The target is the H15 domain of HMG-Y-related protein A from Arabidopsis thaliana.

Target sequence: SLPPYPQMIMEAIESLNDKNGCNKTTIAKHIESTQQTLPPSHMTLLSYHLNQMKKTGQLIMVKNNYMKPD

Starting antibody Fv, numbered sequentially along each chain: VH: QVQLVESGGGVVRPGRSLRLSCAASGFTFNSYMMNWVRQAPGKGLEWVAYILYGDNRKYYRDSVKGRFTISRDDSKNTLYLQMNSLRTEDTAVYYCARHGDGYSDDDDDELGMNVWGLGTTVTVSS VL: DIVMTQSPLSLSVTPGEPASISCRSSQSLVDDDGDDDLDWYLQKPGHSPQLLIYLISKRASGVPDRFSGSGSGTEYTLKISRVEAEDVGVYYCMQLKNKKITFGQGTKLEIK

Predicted structure:
Amino acid sequence: SLPPYPQMIMEAIESLNDKNGCNKTTIAKHIESTQQTLPPSHMTLLSYHLNQMKKTGQLIMVKNNYMKPD
Amino acid sequence: QVQLVESGGGVVRPGRSLRLSCAASGFTFNSYMMNWVRQAPGKGLEWVAYILYGDNRKYYRDSVKGRFTISRDDSKNTLYLQMNSLRTEDTAVYYCARHGDGYSDDDDDELGMNVWGLGTTVTVSS
Amino acid sequence: DIVMTQSPLSLSVTPGEPASISCRSSQSLVDDDGDDDLDWYLQKPGHSPQLLIYLISKRASGVPDRFSGSGSGTEYTLKISRVEAEDVGVYYCMQLKNKKITFGQGTKLEIK
Repeated sequence: SLPPYPQMIMEAIESLNDKNGCNKTTIAKHIESTQQTLPPSHMTLLSYHLNQMKKTGQLIMVKNNYMKPD
Repeated sequence: QVQLVESGGGVVRPGRSLRLSCAASGFTFNSYMMNWVRQAPGKGLEWVAYILYGDNRKYYRDSVKGRFTISRDDSKNTLYLQMNSLRTEDTAVYYCARHGDGYSDDDDDELGMNVWGLGTTVTVSS
Repeated sequence: DIVMTQSPLSLSVTPGEPASISCRSSQSLVDDDGDDDLDWYLQKPGHSPQLLIYLISKRASGVPDRFSGSGSGTEYTLKISRVEAEDVGVYYCMQLKNKKITFGQGTKLEIK
């Protein structure tokens, strides 16, 4: 089964380990490469959870890249 | 059957404390952001606090910050609200609400506060 | 904090007629990545609130297609194309931005 989107997002950011963060497309591609099946609403859910995580302080966005806050 | 059941409400005098509980069943509690929302008699809805899953970050409306503490015990599938230094303006029905993640449930990709309890009544009066 | 102001605060509608409820935010709900979001909730008399619309325009499970949501920026609207008796209650808009949630003050819908 599919892990929760926040977990997949954090694993993508941590796995890619880019000091400048990761944009949405890069995170999406990582999730697509690590999961065998995705829901039809994948991009909508990804966008929603990235935004929610930003609004609740779990992530920050700098120049369209998402990263963990310091 | 996804369900939230609040308890711990009562009548207390100003300055006293109460602890509210919300028992969750029918879903994977530790994967969801959880909310307390209150409603004073005859008034509208007012968000009180939420707690995230995982690292358990917590946020509060300003009027309760420093007096109320939201917490969760994932091993007991229970959300809590510790309410200290209660004031008459804290009088309300307190609802527990689950913030949907759009995927974990088998029915829908719903987001927002998609599951609510029946509420527990807190009355603060002298 | 962002204040959500609903209009009207009360409306009385003949069954079968349309209704429209607006929600205005004191600041833009568009964040720095260009996205905005807003929910609508219905509280029927004697009941807990229930989710009606999420992501501005998406209907929750079981919500009839006579309900629709729209808007952007600071102005959002909930429309009911043909009001039915079961639609009676108080409607609330809700936003989450800057780590805090705020609700509108509510709009009471009654049947004439």

All structures and binding effects described here are computed predictions, not experimental findings.

## Mutant 1

The starting design has no reliable pose from which to read contacts. Could valine in place of heavy Tyr103, in CDR-H3, weaken the interaction?

Prediction: Unlikely; it should strengthen it. The model now settles on a pose, with the valine against target Leu2 and Tyr5, a nonpolar contact that may help seat the loop. This mutant becomes the working design.

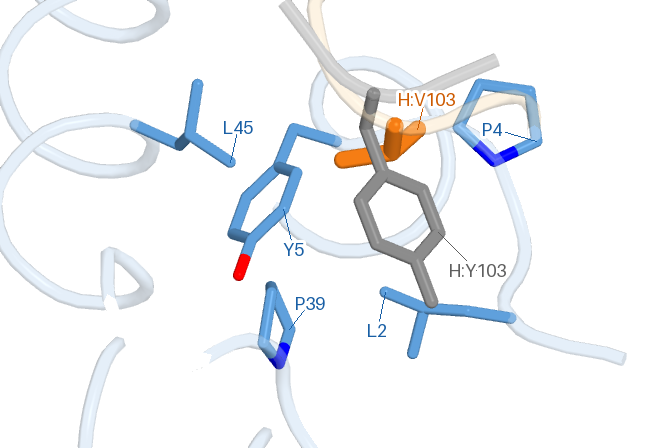
Valine (orange) in place of heavy Tyr103 (gray), with target Leu2, Pro4, Tyr5, Pro39 and Leu45 in blue. Each close-up shows one of several predicted models, with close polar atoms joined by dashes; the text goes by what most predictions agree on, which may be fewer bonds.

## Mutant 2

Light Asn98, in CDR-L3, only grazes target Lys55. Is tyrosine in its place enhancing, neutral or detrimental for affinity?

Prediction: Neutral. The ring also just brushes Lys55, so its bulk seems to add little. The working design stays.

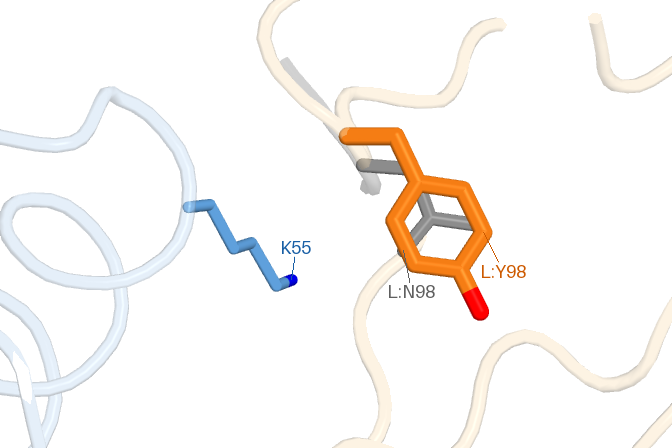
Tyrosine in place of light Asn98, with target Lys55.

## Mutant 3

True or false: with aspartate in place of that same light Asn98, the antibody binds less well than the working design.

Prediction: False; it should bind about as well. The acid forms no salt bridge with target Lys55, which suggests that this position is too peripheral to use the charge. The change is not kept.

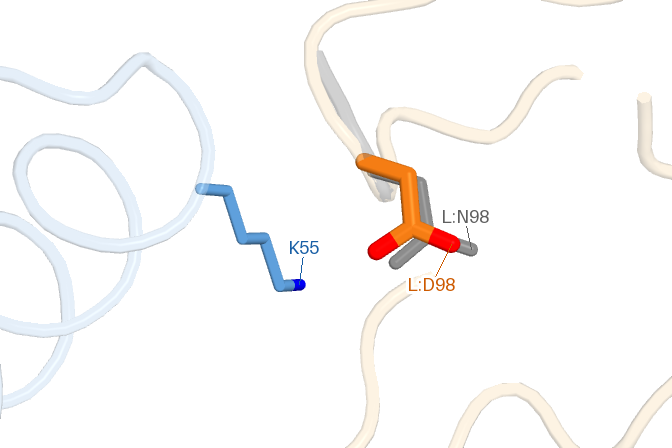
Aspartate in place of light Asn98, with target Lys55.

## Mutant 4

Heavy Arg57, in CDR-H2, hydrogen-bonds to the backbone of target Gly57 and rests against target Gln58. Where does a mutant with asparagine in its place land?

Prediction: Far below the working design, with no dependable pose. Asparagine may be too short to reach this target loop.

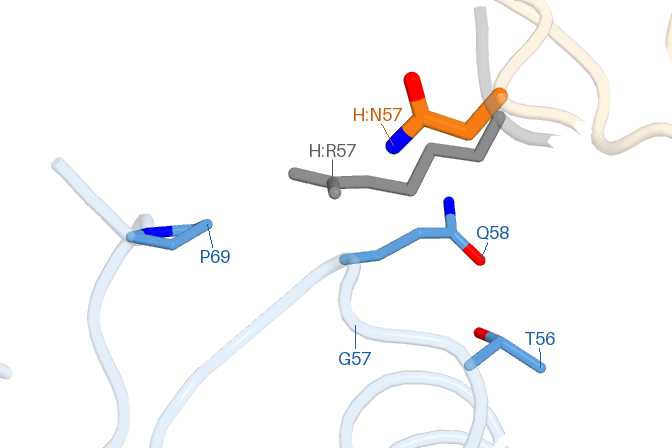
Asparagine in place of heavy Arg57, with target Thr56, Gly57 and Gln58.

## Mutant 5

Heavy Tyr50, in CDR-H2, leans on target Thr56. How does threonine in its place affect recognition?

Prediction: Recognition suffers greatly, and the model cannot place the antibody with confidence. The small threonine probably leaves a gap where the ring meets the end of the target helix.

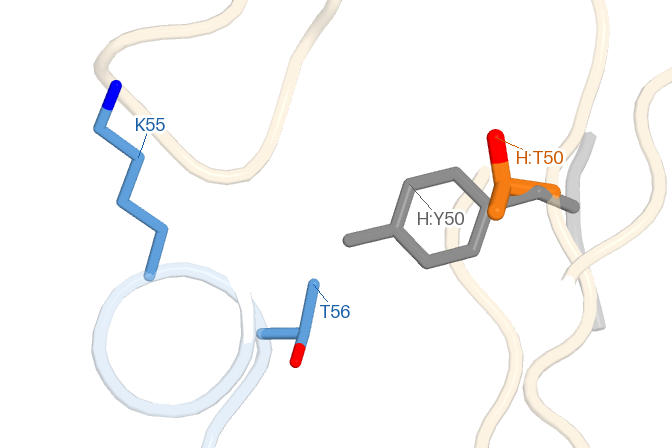
Threonine in place of heavy Tyr50, with target Lys55 and Thr56.

## Mutant 6

This mutant has histidine in place of heavy Arg57 and phenylalanine in place of both light Asp32 and light Asn98. On the target, the arginine touches Gly57 and Gln58, the aspartate meets Met61, and the asparagine grazes Lys55. Is binding tighter, looser or the same?

Prediction: Much looser, with no trustworthy pose. Mutant 4 makes the heavy change a suspect, but the effects cannot be separated.

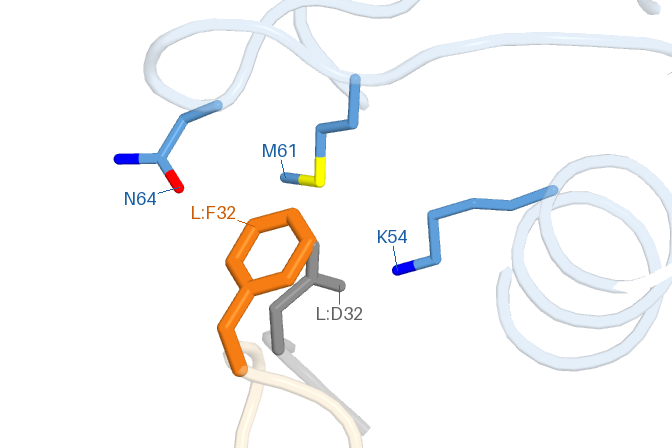
Phenylalanine in place of light Asp32, with target Lys54, Met61 and Asn64.

## Mutant 7

Heavy Asp101 makes a backbone hydrogen bond to target His49, heavy Val103 touches target Leu2 and Tyr5, and heavy Asp109 has no lasting partner. Could asparagine, tyrosine and proline in their respective places weaken the interaction?

Prediction: Unlikely; it should stay similar. The asparagine keeps the backbone bond, the tyrosine meets target Pro39 and Leu45, and the proline stays free. Heavy Asp105 gains a backbone bond to target Leu2, perhaps offsetting hydrogen bonds lost elsewhere. The working design stays.

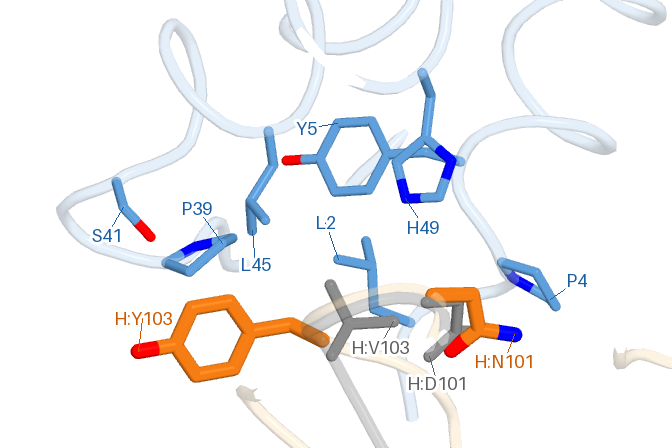
Tyrosine in place of heavy Val103 and asparagine in place of heavy Asp101, with target Leu2, Tyr5, Pro39, Leu45 and His49.

## Mutant 8

Heavy Tyr53, in CDR-H2, lies against target Pro6. Is arginine in its place enhancing, neutral or detrimental?

Prediction: Neutral, and the change is not kept. The arginine meets target Pro4 instead, its long stem plausibly standing in for the ring. Heavy Arg57 loses its hydrogen bond to target Gly57, so that bond appears dispensable.

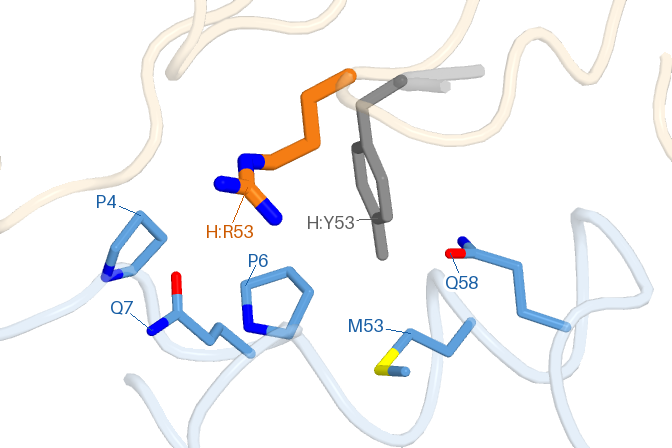
Arginine in place of heavy Tyr53, with target Pro4, Pro6 and Gln58.

## Mutant 9

Here glycine is in place of heavy Tyr53, tyrosine in place of heavy Val103, and glutamate in place of light Asp32. The old residues touch target Pro6, Leu2 with Tyr5, and Met61, respectively. True or false: the antibody now binds less well.

Prediction: True. The glycine loses Pro6, the tyrosine meets target Pro4 and Tyr5, and the glutamate only skims target Lys54 and Met61. Reduced packing may be the cause, though no change is isolated.

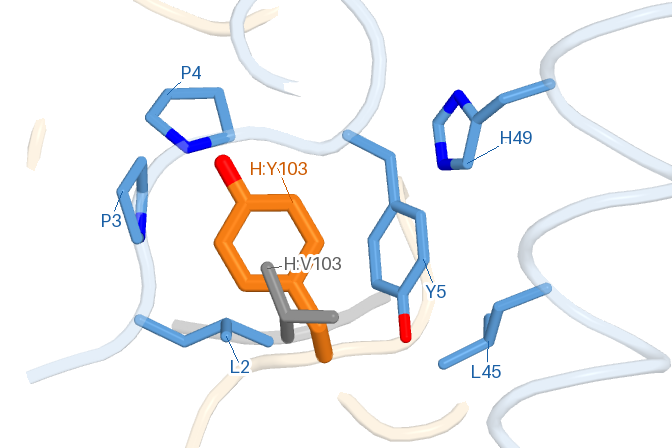
Tyrosine in place of heavy Val103, with target Leu2, Pro4 and Tyr5.

## Mutant 10

Heavy Tyr53 touches target Pro6. Light Asp33 forms a salt bridge with target Lys54 and contacts target Met61 and Tyr66, while light Leu96 makes a backbone hydrogen bond to target Lys55. Where does the mutant land with methionine in place of Tyr53, threonine in place of Asp33 and tyrosine in place of Leu96?

Prediction: Far below the working design, without a settled pose. Losing an acid beside a lysine could explain this, as could crowding by the new ring.

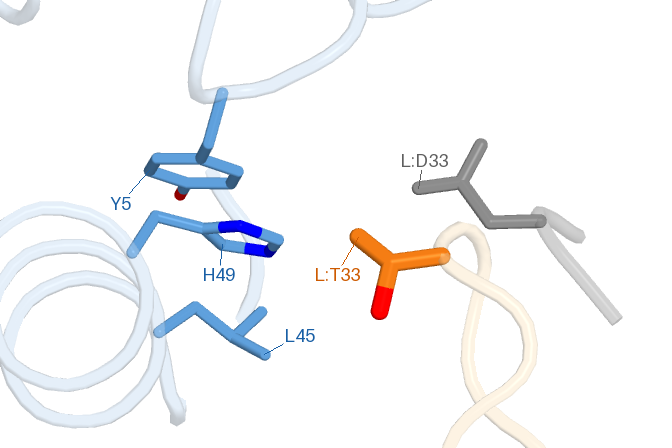
Threonine in place of light Asp33, with the old binder laid onto the new pose and target Tyr5, Leu45 and His49 drawn.

## Mutant 11

Heavy Leu111 sits against target Leu45 and Tyr48, light Asp33 pairs with target Lys54, and light Asn98 grazes target Lys55. What happens to recognition with phenylalanine, glutamine and aspartate in their respective places?

Prediction: It suffers greatly, and no reliable pose emerges. The aspartate is neutral alone, which points toward the bulkier phenylalanine or, again, the loss of light Asp33.

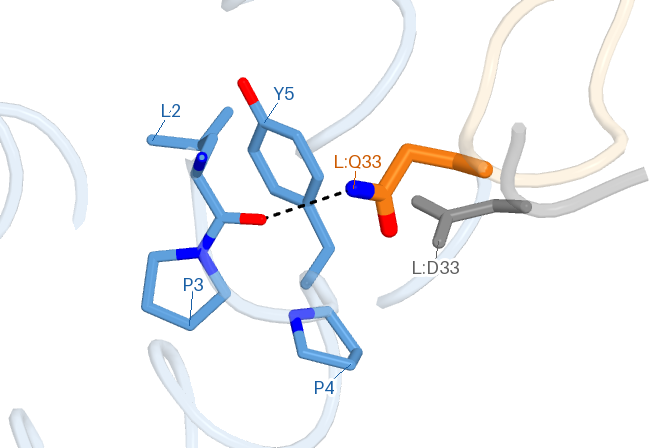
Glutamine in place of light Asp33, with the old binder laid onto the new pose and target Leu2, Pro3, Pro4 and Tyr5 drawn.

## Mutant 12

Methionine in place of heavy Tyr53, the neighbour of target Pro6, now comes alone. Is binding tighter, looser or the same?

Prediction: About the same, so the working design stays. Methionine keeps the Pro6 contact, suggesting that a ring is unnecessary here. The drop in mutant 10 therefore probably involves its light changes.

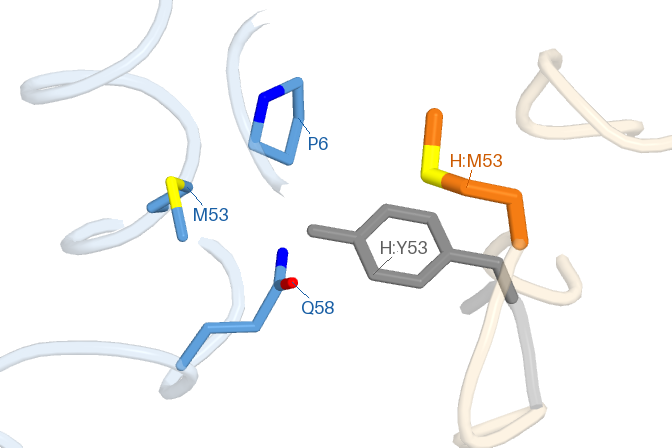
Methionine in place of heavy Tyr53, with target Pro6, Met53 and Gln58.

## Mutant 13

This mutant has tyrosine in place of heavy Val103, valine in place of heavy Leu111, and glutamine in place of light Lys97. On the target, the first old residue touches Leu2 and Tyr5, the second touches Leu45 and Tyr48, and the third brushes Lys55. Could these changes weaken the interaction?

Prediction: Unlikely; it should stay similar. The tyrosine contacts target Pro4, Tyr5 and Leu45 and hydrogen-bonds to the Tyr5 backbone. The shorter valine keeps only Tyr48, and the glutamine settles against Lys55. Gains and losses may cancel, and nothing is carried forward.

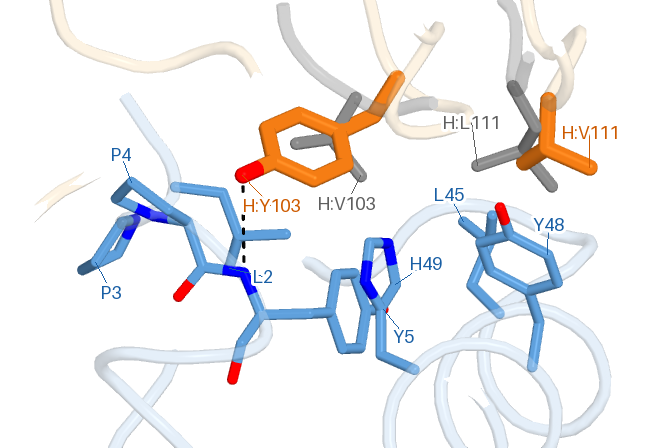
Tyrosine in place of heavy Val103 and valine in place of heavy Leu111, with target Pro4, Tyr5, Leu45 and Tyr48.

## Mutant 14

Heavy Arg57 contacts target Gly57 and Gln58, heavy Asp101 has its backbone bond to target His49, and light Asp31 hydrogen-bonds to target Asn51. Is putting tyrosine, isoleucine and glutamine in their respective places enhancing, neutral or detrimental?

Prediction: Enhancing. The tyrosine only skims target Thr56 and Gly57. The isoleucine keeps the backbone bond and adds packing against target Pro4 and His49. The glutamine bonds to the Asn51 backbone and touches target Lys55, which gains a salt bridge with light Asp37. The added packing and charge pairing may both help, but no single change can take the credit. All three enter the working design.

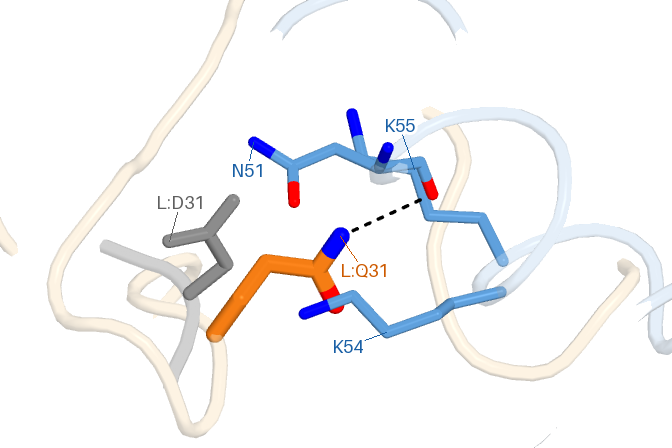
Glutamine in place of light Asp31, with target Asn51, Lys54 and Lys55.

## Mutant 15

Light Lys99, in CDR-L3, shares a backbone-to-backbone hydrogen bond with target Lys55 and lies against target Thr56. True or false: with histidine in its place, the antibody binds less well.

Prediction: True, far less well, and the pose becomes uncertain. Histidine could in principle make the same backbone bond, so its ring may simply fit poorly where the flexible lysine lies.

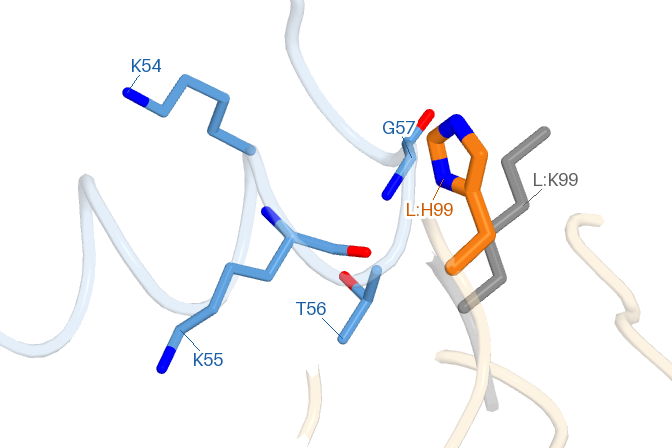
Histidine in place of light Lys99, with target Lys55 and Thr56.

## Mutant 16

Light Lys97, also in CDR-L3, makes only glancing contact with target Lys55. Where does a mutant with glutamate in its place land?

Prediction: Far above the working design. The glutamate lies against Lys55 and forms a salt bridge with it, likely turning repulsion between like charges into attraction. Light Asp33 also gains a salt bridge with target Lys24. The change joins the working design.

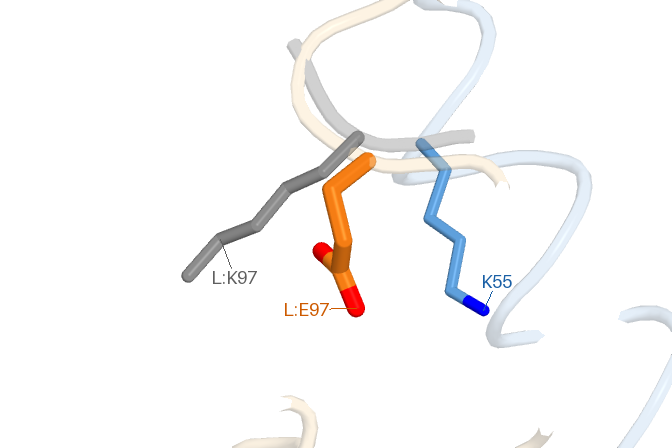
Glutamate in place of light Lys97, with target Lys55.

## Mutant 17

Heavy Tyr59, in CDR-H2, rests on target Thr56 and hydrogen-bonds to its backbone. With glutamine in its place, is binding tighter, looser or the same?

Prediction: Looser. The glutamine finds no lasting partner, and light Asp32 loses a salt bridge with target Lys54. Glutamine probably lacks the reach to make tyrosine's hydrogen bond, and the tyrosine stays.

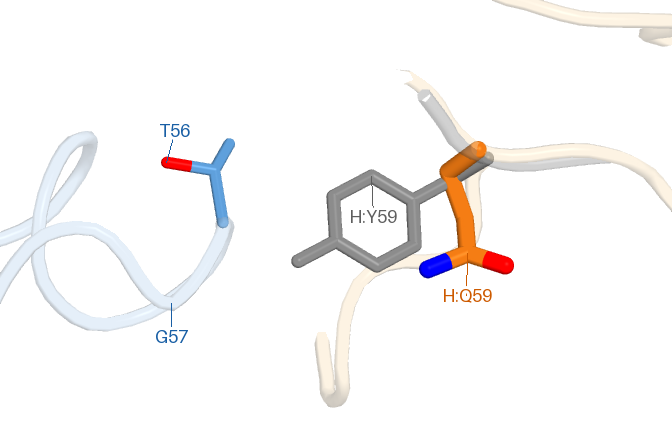
Glutamine in place of heavy Tyr59, with target Thr56 and Gly57.

## The final design

Mutant 16 is the best overall, with a confidently modelled interface and far better predicted binding than the start. It carries heavy Tyr57, Ile101 and Val103, and light Gln31 and Glu97.

Final sequence: VH: QVQLVESGGGVVRPGRSLRLSCAASGFTFNSYMMNWVRQAPGKGLEWVAYILYGDNYKYYRDSVKGRFTISRDDSKNTLYLQMNSLRTEDTAVYYCARHGIGVSDDDDDELGMNVWGLGTTVTVSS VL: DIVMTQSPLSLSVTPGEPASISCRSSQSLVQDDGDDDLDWYLQKPGHSPQLLIYLISKRASGVPDRFSGSGSGTEYTLKISRVEAEDVGVYYCMQLENKKITFGQGTKLEIK

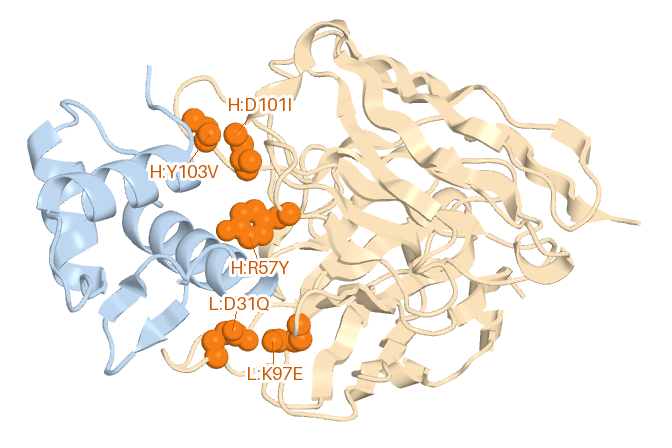
The final complex, with the target pale blue, the binder pale orange and side chains that differ from the start as orange spheres.

## What this target wants

The predictions favor acidic light chain residues facing the target's lysines. The clearest case is light Glu97 with target Lys55, joined in the final model by light Asp32 with target Lys54 and light Asp33 with target Lys24. Placement matters, since an acid at light position 98 adds nothing.

They also favor large side chains around target Thr56, notably heavy Tyr50 and Tyr59 and light Lys99, while light Leu96 and Lys99 hold target Lys55 through backbone bonds. Nonpolar CDR-H3 residues complete the surface, with heavy Ile101 on target Pro4 and His49 and heavy Leu111 on target Leu45 and Tyr48, though neither is tested alone. Heavy Val103 improves the start, but tyrosine is tolerated there in some combinations. Heavy position 53 accepts tyrosine, methionine or arginine.

The predictions argue against threonine at heavy 50, glutamine at heavy 59, histidine at light 99 and asparagine at heavy 57, where the larger arginine or tyrosine seems to fit. Replacing light Asp32 or Asp33 also looks risky, although that evidence comes only from combined changes.